# Minibinder variants against an anti-sigma factor antagonist

The target was the anti-sigma factor antagonist from Nonomuraea.

Target sequence: MTELAINVQRLPGCHVVHLDGELDRVTRMQLDRTLARLLETDRPKVVIDVTDLDFCDSCGLWALVVGRRQAERRGGTVRLVGVHGPLARLLTLTRLTHLFPPDADPADATGQAADRAVTRTRARPRGWPC

Starting binder: SLEEIIKILEDFDKAFAEGKMTYESLVKILRSLLKRARKSPKPKQAQTLALILLFDYNKGVGNSSYSPEQKEKLEKIYQEAKEVIKKYKD

Structure prediction before any mutation:
């Protein structure tokens, strides 16, 4: 059974959204509702901590992308911290690492080289599967 | 190889765009990807193939109407691919 636990921590000037478990077609609705609430303010600043996220598929990634766009429309930001494992791989495959750059990580250049290799695949296909 | 993976994705996109994605065709494609993922000697390649499988699964299931029994079999394939993905941690 797919499970996601979301814990929101309020800090000065931002909210940290801790994700624990799995982010997919079923569980993304929990994240969508949480972000809809947090992104209603002017210039929202949200950091999504995915350190404990064990699994993410294309529907989960899309939820993150949509949330980022919603924040930007209101003059705010959505950032990721703790990107690893399946989510890191998925960002490379879809050529979306630039939307969620890792903080102060020299491996950014390696990620761009991997992005070039993946560019020959169908990243960001028409009709994103969610 | 990467070229084989690209071929699989192109075949899926063509069948999907032409409205020819039947239950049997989807299962065949997904099982082919799963077999390749399970036999891959490299963890990153196995994970990549399984994630591609889940792209195709989500697109096929989300835009098609399958019987409850067919969805159950497709979900089983999804769970097997998910296990491959979770097996490999950074």
């Amino acid at each position: 059974m797919t499970e996601l636990a979301i814990n929101v921590q309020r800090l000065p000037g931002c909210h940290v959204v801790h994700l624990d478990g799995e982010l997919d077609r079923v569980t993304r609705m929990q994240l969508d509702r949480t972000l809809a609430r947090l992104l209603e303010t002017d210039r929202p600043k949200v950091v999504i901590d995915v350190t404990d996220l064990d699994f993410c598929d294309s529907c989960g990634l899309w939820a993150l992308v949509v949330g980022r766009r919603q924040a930007e429309r209101r003059g705010g930001t959505v950032r990721l911290v703790g990107v690893h494992g399946p989510l890191a791989r998925l960002l490379t495959l879809t050529r979306l690492t630039h939307l969620f750059p890792p903080d102060a990580d020299p491996a950014d250049a390696t990620g761009q080289a991997a992005d070039r290799a993946v560019t020959r695949t169908r990243a960001r296909p028409r009709g994103w599967p969610c | 190889s990467l070229e084989e993976i690209i071929k699989i994705l192109e075949d899926f996109d063509k069948a999907f765009a032409e409205g020819k994605m039947t239950y049997e065709s989807l299962v065949k494609i997904l099982r082919s990807l799963l077999k390749r993922a399970r036999k891959s000697p490299k963890p990153k390649q196995a994970q990549t193939l399984a994630l591609i499988l889940l792209f195709d699964y989500n697109k096929g299931v989300g835009n098609s109407s399958y019987s409850p029994e067919q969805k159950e079999k497709l979900e089983k394939i999804y769970q097997e691919a998910k296990e491959v993905i979770k097996k490999y941690k950074d």

All structures and effects described here were computed by a structure prediction model, not measured, and real binding may differ.

## N58T

The N58T design was predicted to bind much more weakly than the start, and was dropped. In binder helix 3, Asn58 had hydrogen-bonded to target Asp57 and Ser58, made a backbone hydrogen bond with Arg25, and rested against Cys59 and Pro129. With threonine, the binder could not be placed reliably. The shorter, branched side chain probably could not reproduce that polar network.

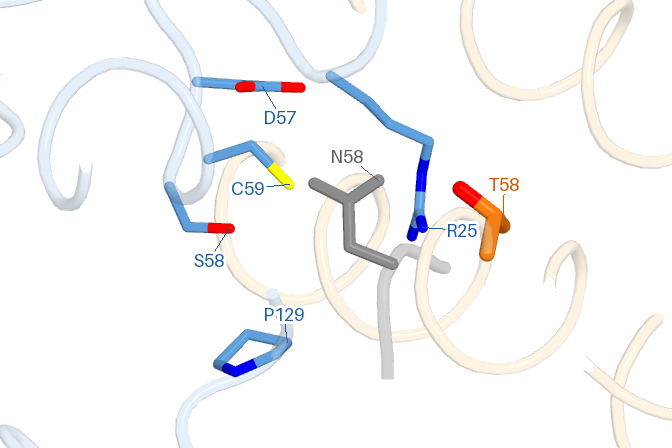
N58T overlaid on the earlier pose, with the old side chain gray, the new one orange, and target Arg25, Asp57, Ser58, Cys59 and Pro129 blue. In every panel, a dashed line is a polar contact in that particular model; the text goes by what most predictions agree on, which may be fewer bonds.

## D13N

D13N left predicted binding about the same and was not kept. Asp13, in binder helix 1, had formed a salt bridge with target Arg122, whereas the neutral asparagine found no steady partner. That ion pair apparently contributed little.

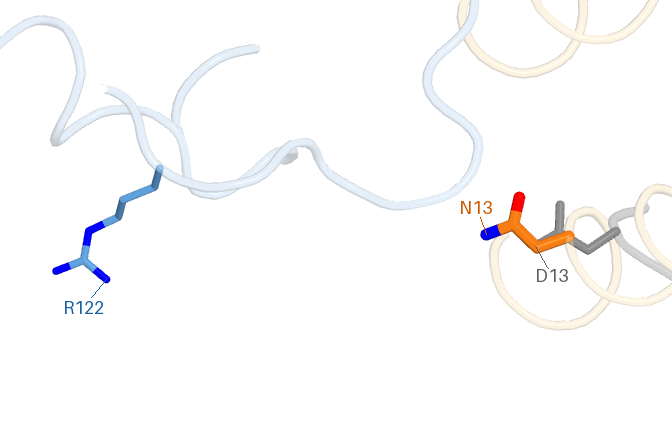
D13N beside target Arg122.

## I6Q

With I6Q, the binder was predicted to bind more tightly, and this became the best design so far. Ile6 in helix 1 had made no lasting contact, while glutamine just reached target Leu93 and Arg95. A longer, polar side chain may suit the arginine's surroundings, though such light contact explained little.

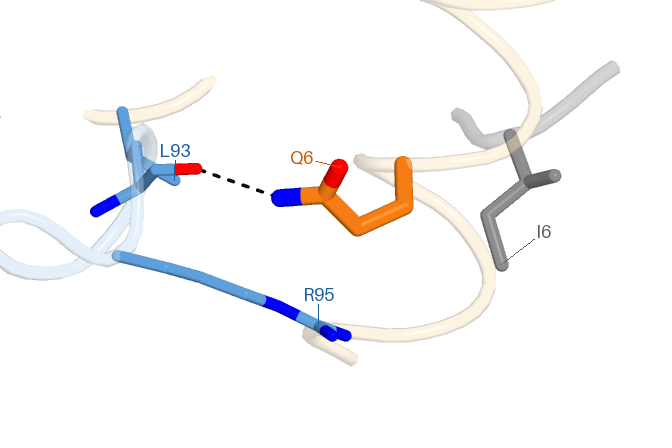
I6Q with target Leu93 and Arg95, the old binder overlaid on the new pose.

## K44S

K44S made no appreciable difference to predicted binding and was set aside. Lys44 in binder helix 3 had lain against target Arg89, bringing like charges together. Serine only grazed that arginine, and binder Gln47 settled against it. Any relief of repulsion may have been offset by lost packing.

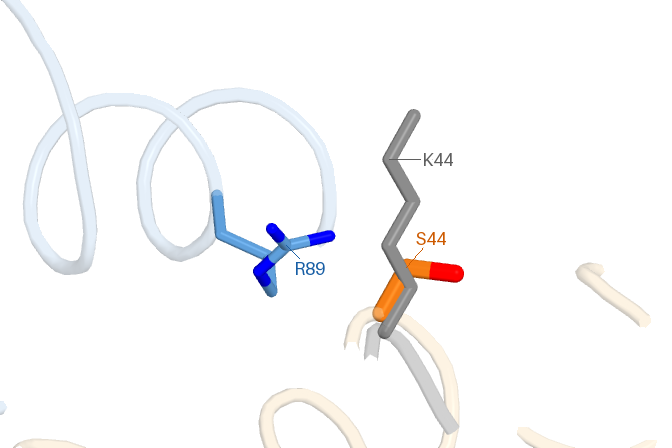
K44S beside target Arg89.

## D90A

The D90A design was predicted to bind about as tightly as the best design so far, and aspartate stayed. The binder's last residue lost its hydrogen bond to the backbone of target Gly85, a bond perhaps worth little at a mobile chain end.

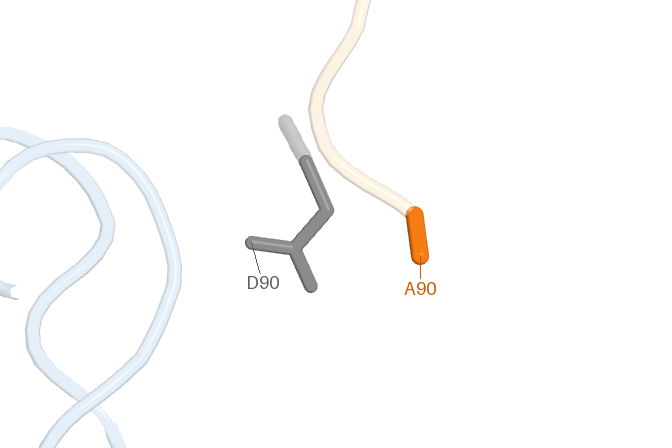
D90A, the old binder overlaid on the new pose, with no target residue near enough to draw.

## F55M

F55M was predicted to tighten binding and was carried forward. The binder's Phe55, in helix 3, had touched target Ser58, Leu90, Thr94, Trp128 and Pro129; methionine kept only Leu90 and Thr94. A flexible hydrophobic chain may have fitted this patch more comfortably than a rigid ring, even while touching less of it.

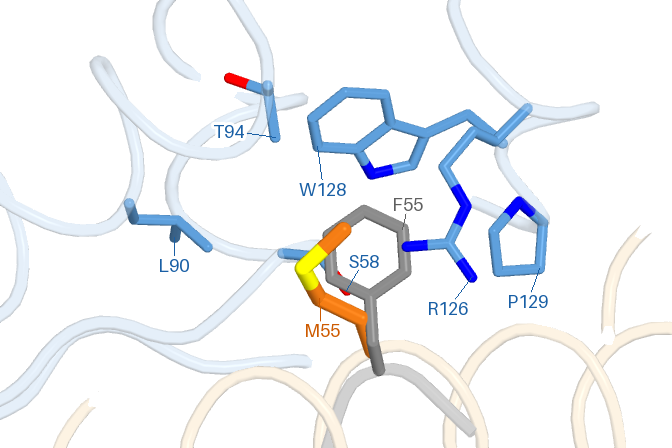
F55M among target Ser58, Leu90, Thr94, Arg126, Trp128 and Pro129.

## Y78L+K82G

Y78L+K82G gave a design predicted to bind far more weakly, and neither mutation was kept. In binder helix 4, Tyr78 had hydrogen-bonded to target Asp57, while Lys82 had paired with target Glu22 and leaned on target Phe55. The replacements offered neither hydroxyl nor charge, and no dependable pose emerged. Their individual effects could not be separated.

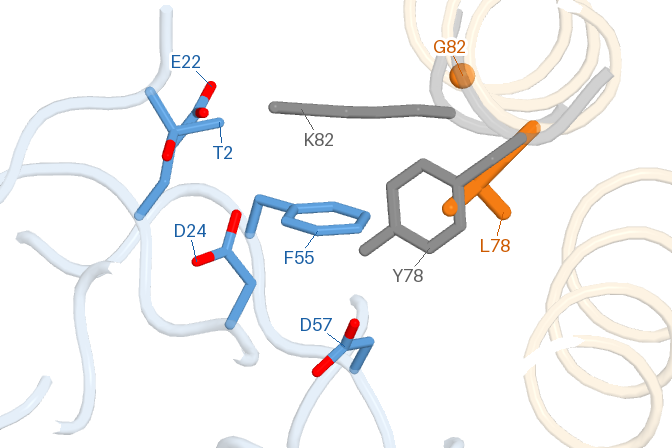
Y78L+K82G overlaid on the earlier pose, with target Thr2, Glu22, Asp24, Phe55 and Asp57.

## K44Q

Predicted binding was essentially unchanged by K44Q, which was not retained. Glutamine gave up the lysine's contact with target Arg89, and binder Gln47 again took up packing there, amid small shifts elsewhere. As with serine, the lysine seemed dispensable.

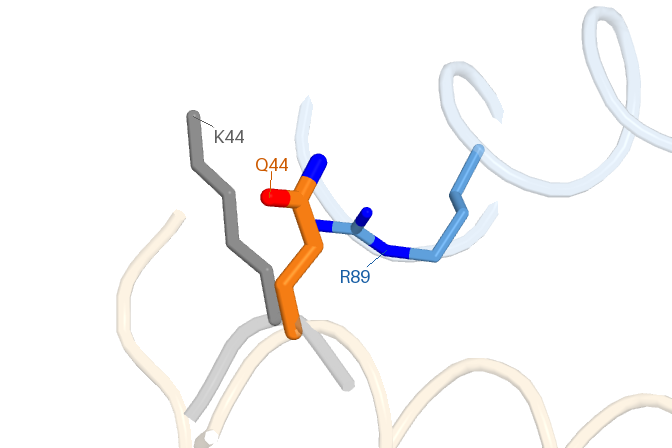
K44Q beside target Arg89.

## D56M+I85A

The D56M+I85A design was predicted to bind more tightly and became the best design so far. Binder position 56, in helix 3, had no steady target contact before or after. In helix 4, alanine only brushed target Phe55 and Pro86, where isoleucine had packed, and binder Lys86 gained contact with that phenylalanine. The smaller residue may have let the helix settle, but removing the charge at 56 could equally have mattered.

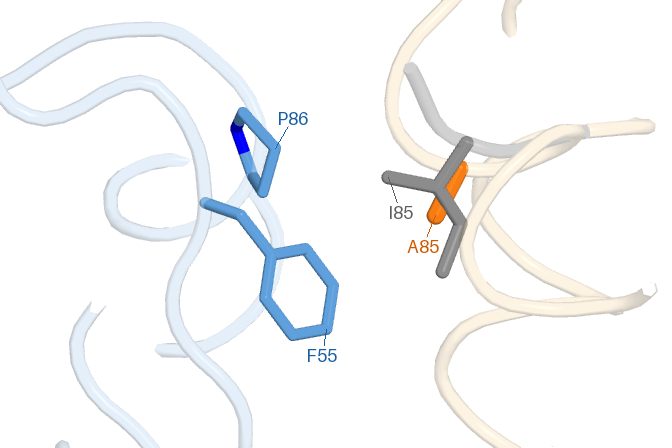
I85A with target Phe55 and Pro86.

## Y78N

Y78N was predicted to weaken binding greatly, so tyrosine stayed. Asparagine lost the hydrogen bond to target Asp57, and a new salt bridge from binder Lys82 to target Asp24 did not make up the difference. Polarity alone seemed insufficient: the tyrosine ring probably held its hydroxyl out far enough to meet the carboxylate.

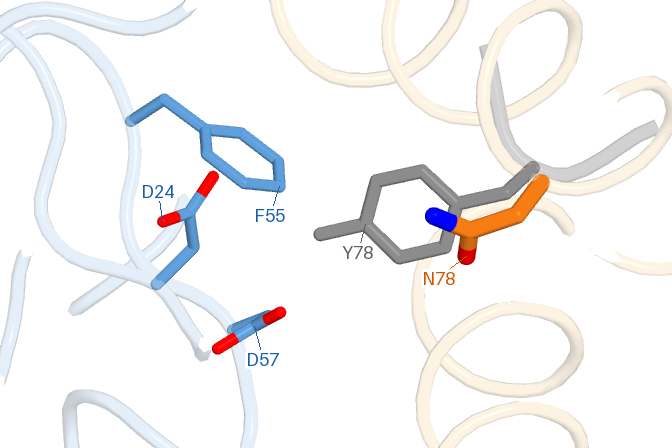
Y78N with target Asp24, Phe55 and Asp57.

## M55S

With M55S, the binder was predicted to bind more weakly, and methionine was retained. Serine touched target Trp128 instead of Leu90, which binder Leu51 now contacted. Taken with F55M, this suggested that the site preferred a pliable hydrophobic side chain to either a bulky ring or a small polar group.

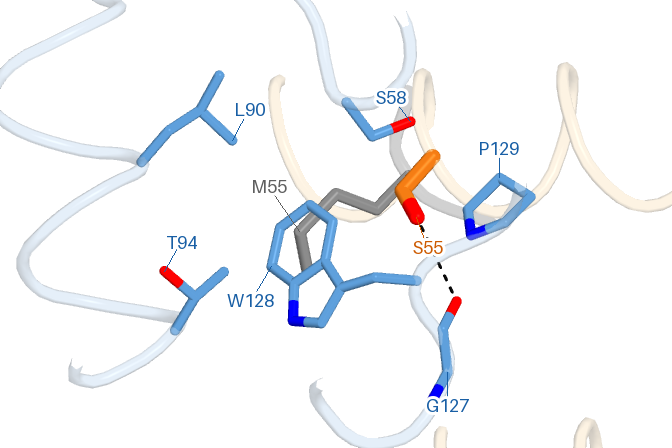
M55S among target Ser58, Leu90, Thr94, Gly127, Trp128 and Pro129.

## Q47Y+T48Q

Q47Y+T48Q was predicted to bind much more weakly and was discarded. In binder helix 3, Tyr47 lay against target Arg89, which glutamine had only skimmed, but Gln48 lost the threonine's contact with target Leu93. Binder Lys44 also left target Arg89, and binder Leu51 left target Pro86. The larger residues may have disturbed how the helices met, though neither could be blamed alone.

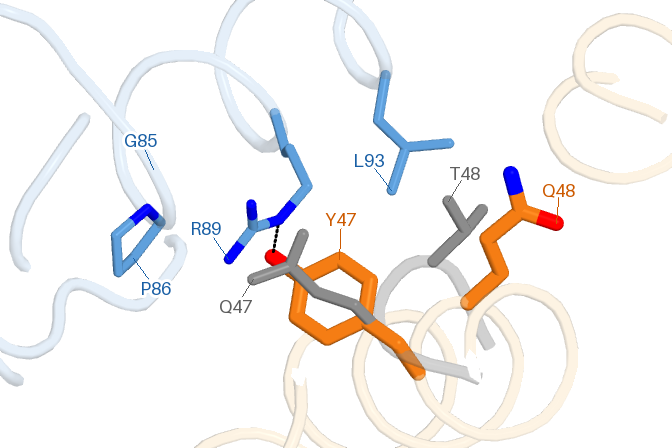
Q47Y+T48Q with target Gly85, Pro86, Arg89 and Leu93.

## M21I

The M21I design was predicted to bind more tightly and took over as the best design so far. Neither residue at this binder loop position made steady contact with the target. Elsewhere, binder Tyr78 gained packing against target Phe55, and binder Lys59 lost it with target Pro129. The contacts offered no clear explanation, and the effect was presumably indirect.

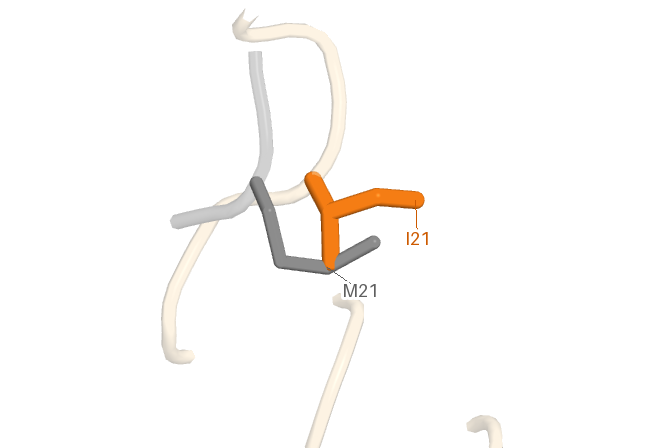
M21I, with no target residue near enough to draw.

## K44Q+K82L

K44Q+K82L was predicted to weaken binding sharply and was not adopted. No reliable pose was found. Since K44Q alone had been neutral in an earlier design, K82L was the likelier cause. Leucine might have mimicked the lysine's aliphatic contact with target Phe55, but could not replace its salt bridge with target Glu22.

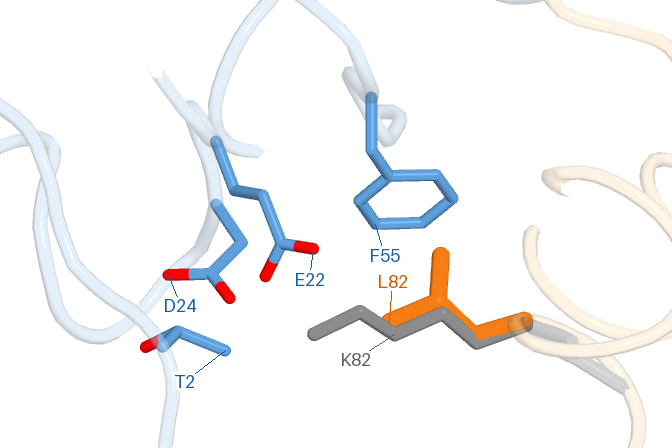
K82L overlaid on the earlier pose, with target Thr2, Glu22, Asp24 and Phe55.

## N58Q+A85N

The N58Q+A85N design was predicted to bind far more weakly and was dropped. Binder Gln58 still touched target Cys59 but lost the hydrogen bonds to Arg25, Asp57 and Ser58. Binder Asn85 rested on target Phe55, and new polar contacts appeared elsewhere without rescuing the design. Given N58T, an amide held one carbon too far out was a plausible cause, although A85N may have contributed.

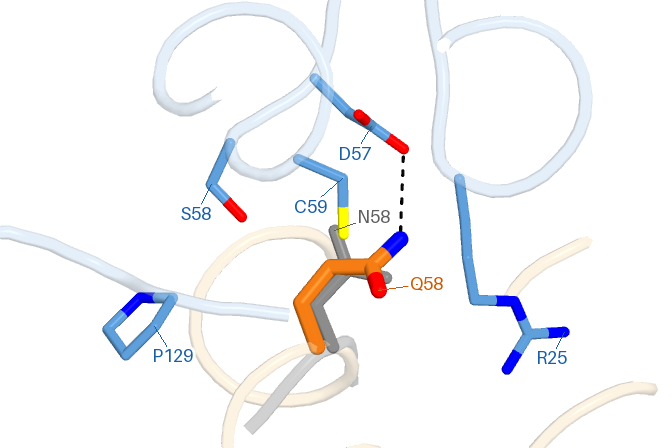
N58Q with target Arg25, Asp57, Ser58, Cys59 and Pro129.

## L2V+L51F

L2V+L51F left predicted binding roughly level and was not carried forward. In binder helix 3, Phe51 added target Phe55 and Leu90 to the leucine's contacts with Pro86, Arg89 and Leu93. In helix 1, position 2 traded target Thr92 and Leu93 for Arg95, which also paired with binder Glu3. Binder Ile5 and Tyr78 lost packing, so gains and losses may have cancelled.

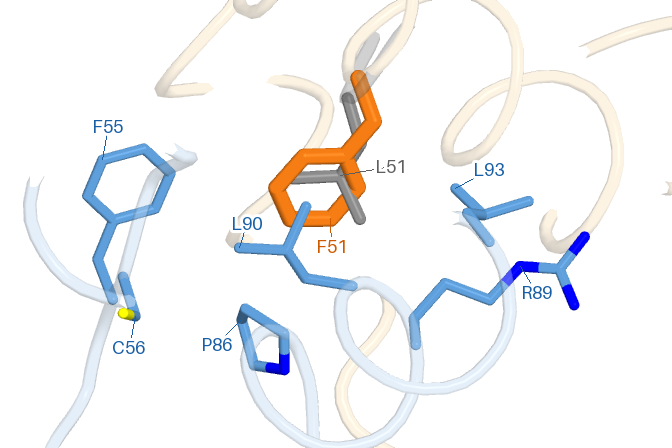
L51F among target Phe55, Cys56, Pro86, Arg89, Leu90 and Leu93.

## I5L+L54A

With I5L+L54A, the binder was predicted to bind more tightly, and both mutations were kept. Each gave up packing: position 5 in helix 1 left target Leu93, and position 54 in helix 3 left target Phe55, only grazing Asp57. Meanwhile, target Arg95 gained a hydrogen bond from binder Gln6 and a salt bridge with binder Glu10, and binder Leu51 shifted from target Leu93 to Leu90. The pair may have let the binder seat better, but neither mutation was tested alone.

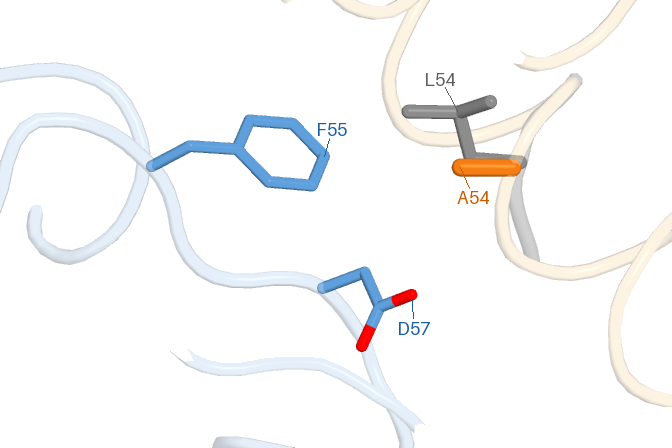
L54A with target Phe55 and Asp57.

## The resulting design

The best design overall carried I5L+I6Q+M21I+L54A+F55M+D56M+I85A and was predicted to bind far more tightly than the start, with a confidently modelled interface.

Final binder: SLEELQKILEDFDKAFAEGKITYESLVKILRSLLKRARKSPKPKQAQTLALILAMMYNKGVGNSSYSPEQKEKLEKIYQEAKEVAKKYKD

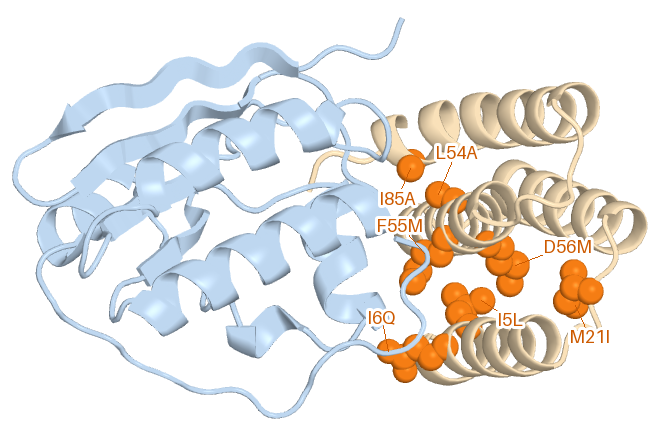
The final complex, with the target pale blue, the binder pale orange and side chains differing from the start as orange spheres.

## What this target wants from a binder

The predictions favored precisely sized polar anchors: binder Asn58 at target Asp57 and Ser58, binder Tyr78 reaching the same aspartate, and binder Lys82 lying across target Phe55 to pair with Glu22. Every design that replaced one of these was predicted to bind much more weakly.

Along the target's helix from Pro86 to Thr94, the predictions favored a flexible, hydrophobic methionine at binder position 55, with Thr48 and Leu51 packing nearby. Enlarging binder positions 47 and 48 together, or shrinking 55 to serine, was disfavored. Near target Arg95, they preferred polar Gln6 on the binder, eventually joined by Glu10.

Binder positions 13, 44 and 90 tolerated the substitutions tried, and alanines at 54 and 85 each belonged to a favorable pair. Extra contact did not reliably mean tighter predicted binding; keeping the anchors and giving them room to seat seemed to matter more.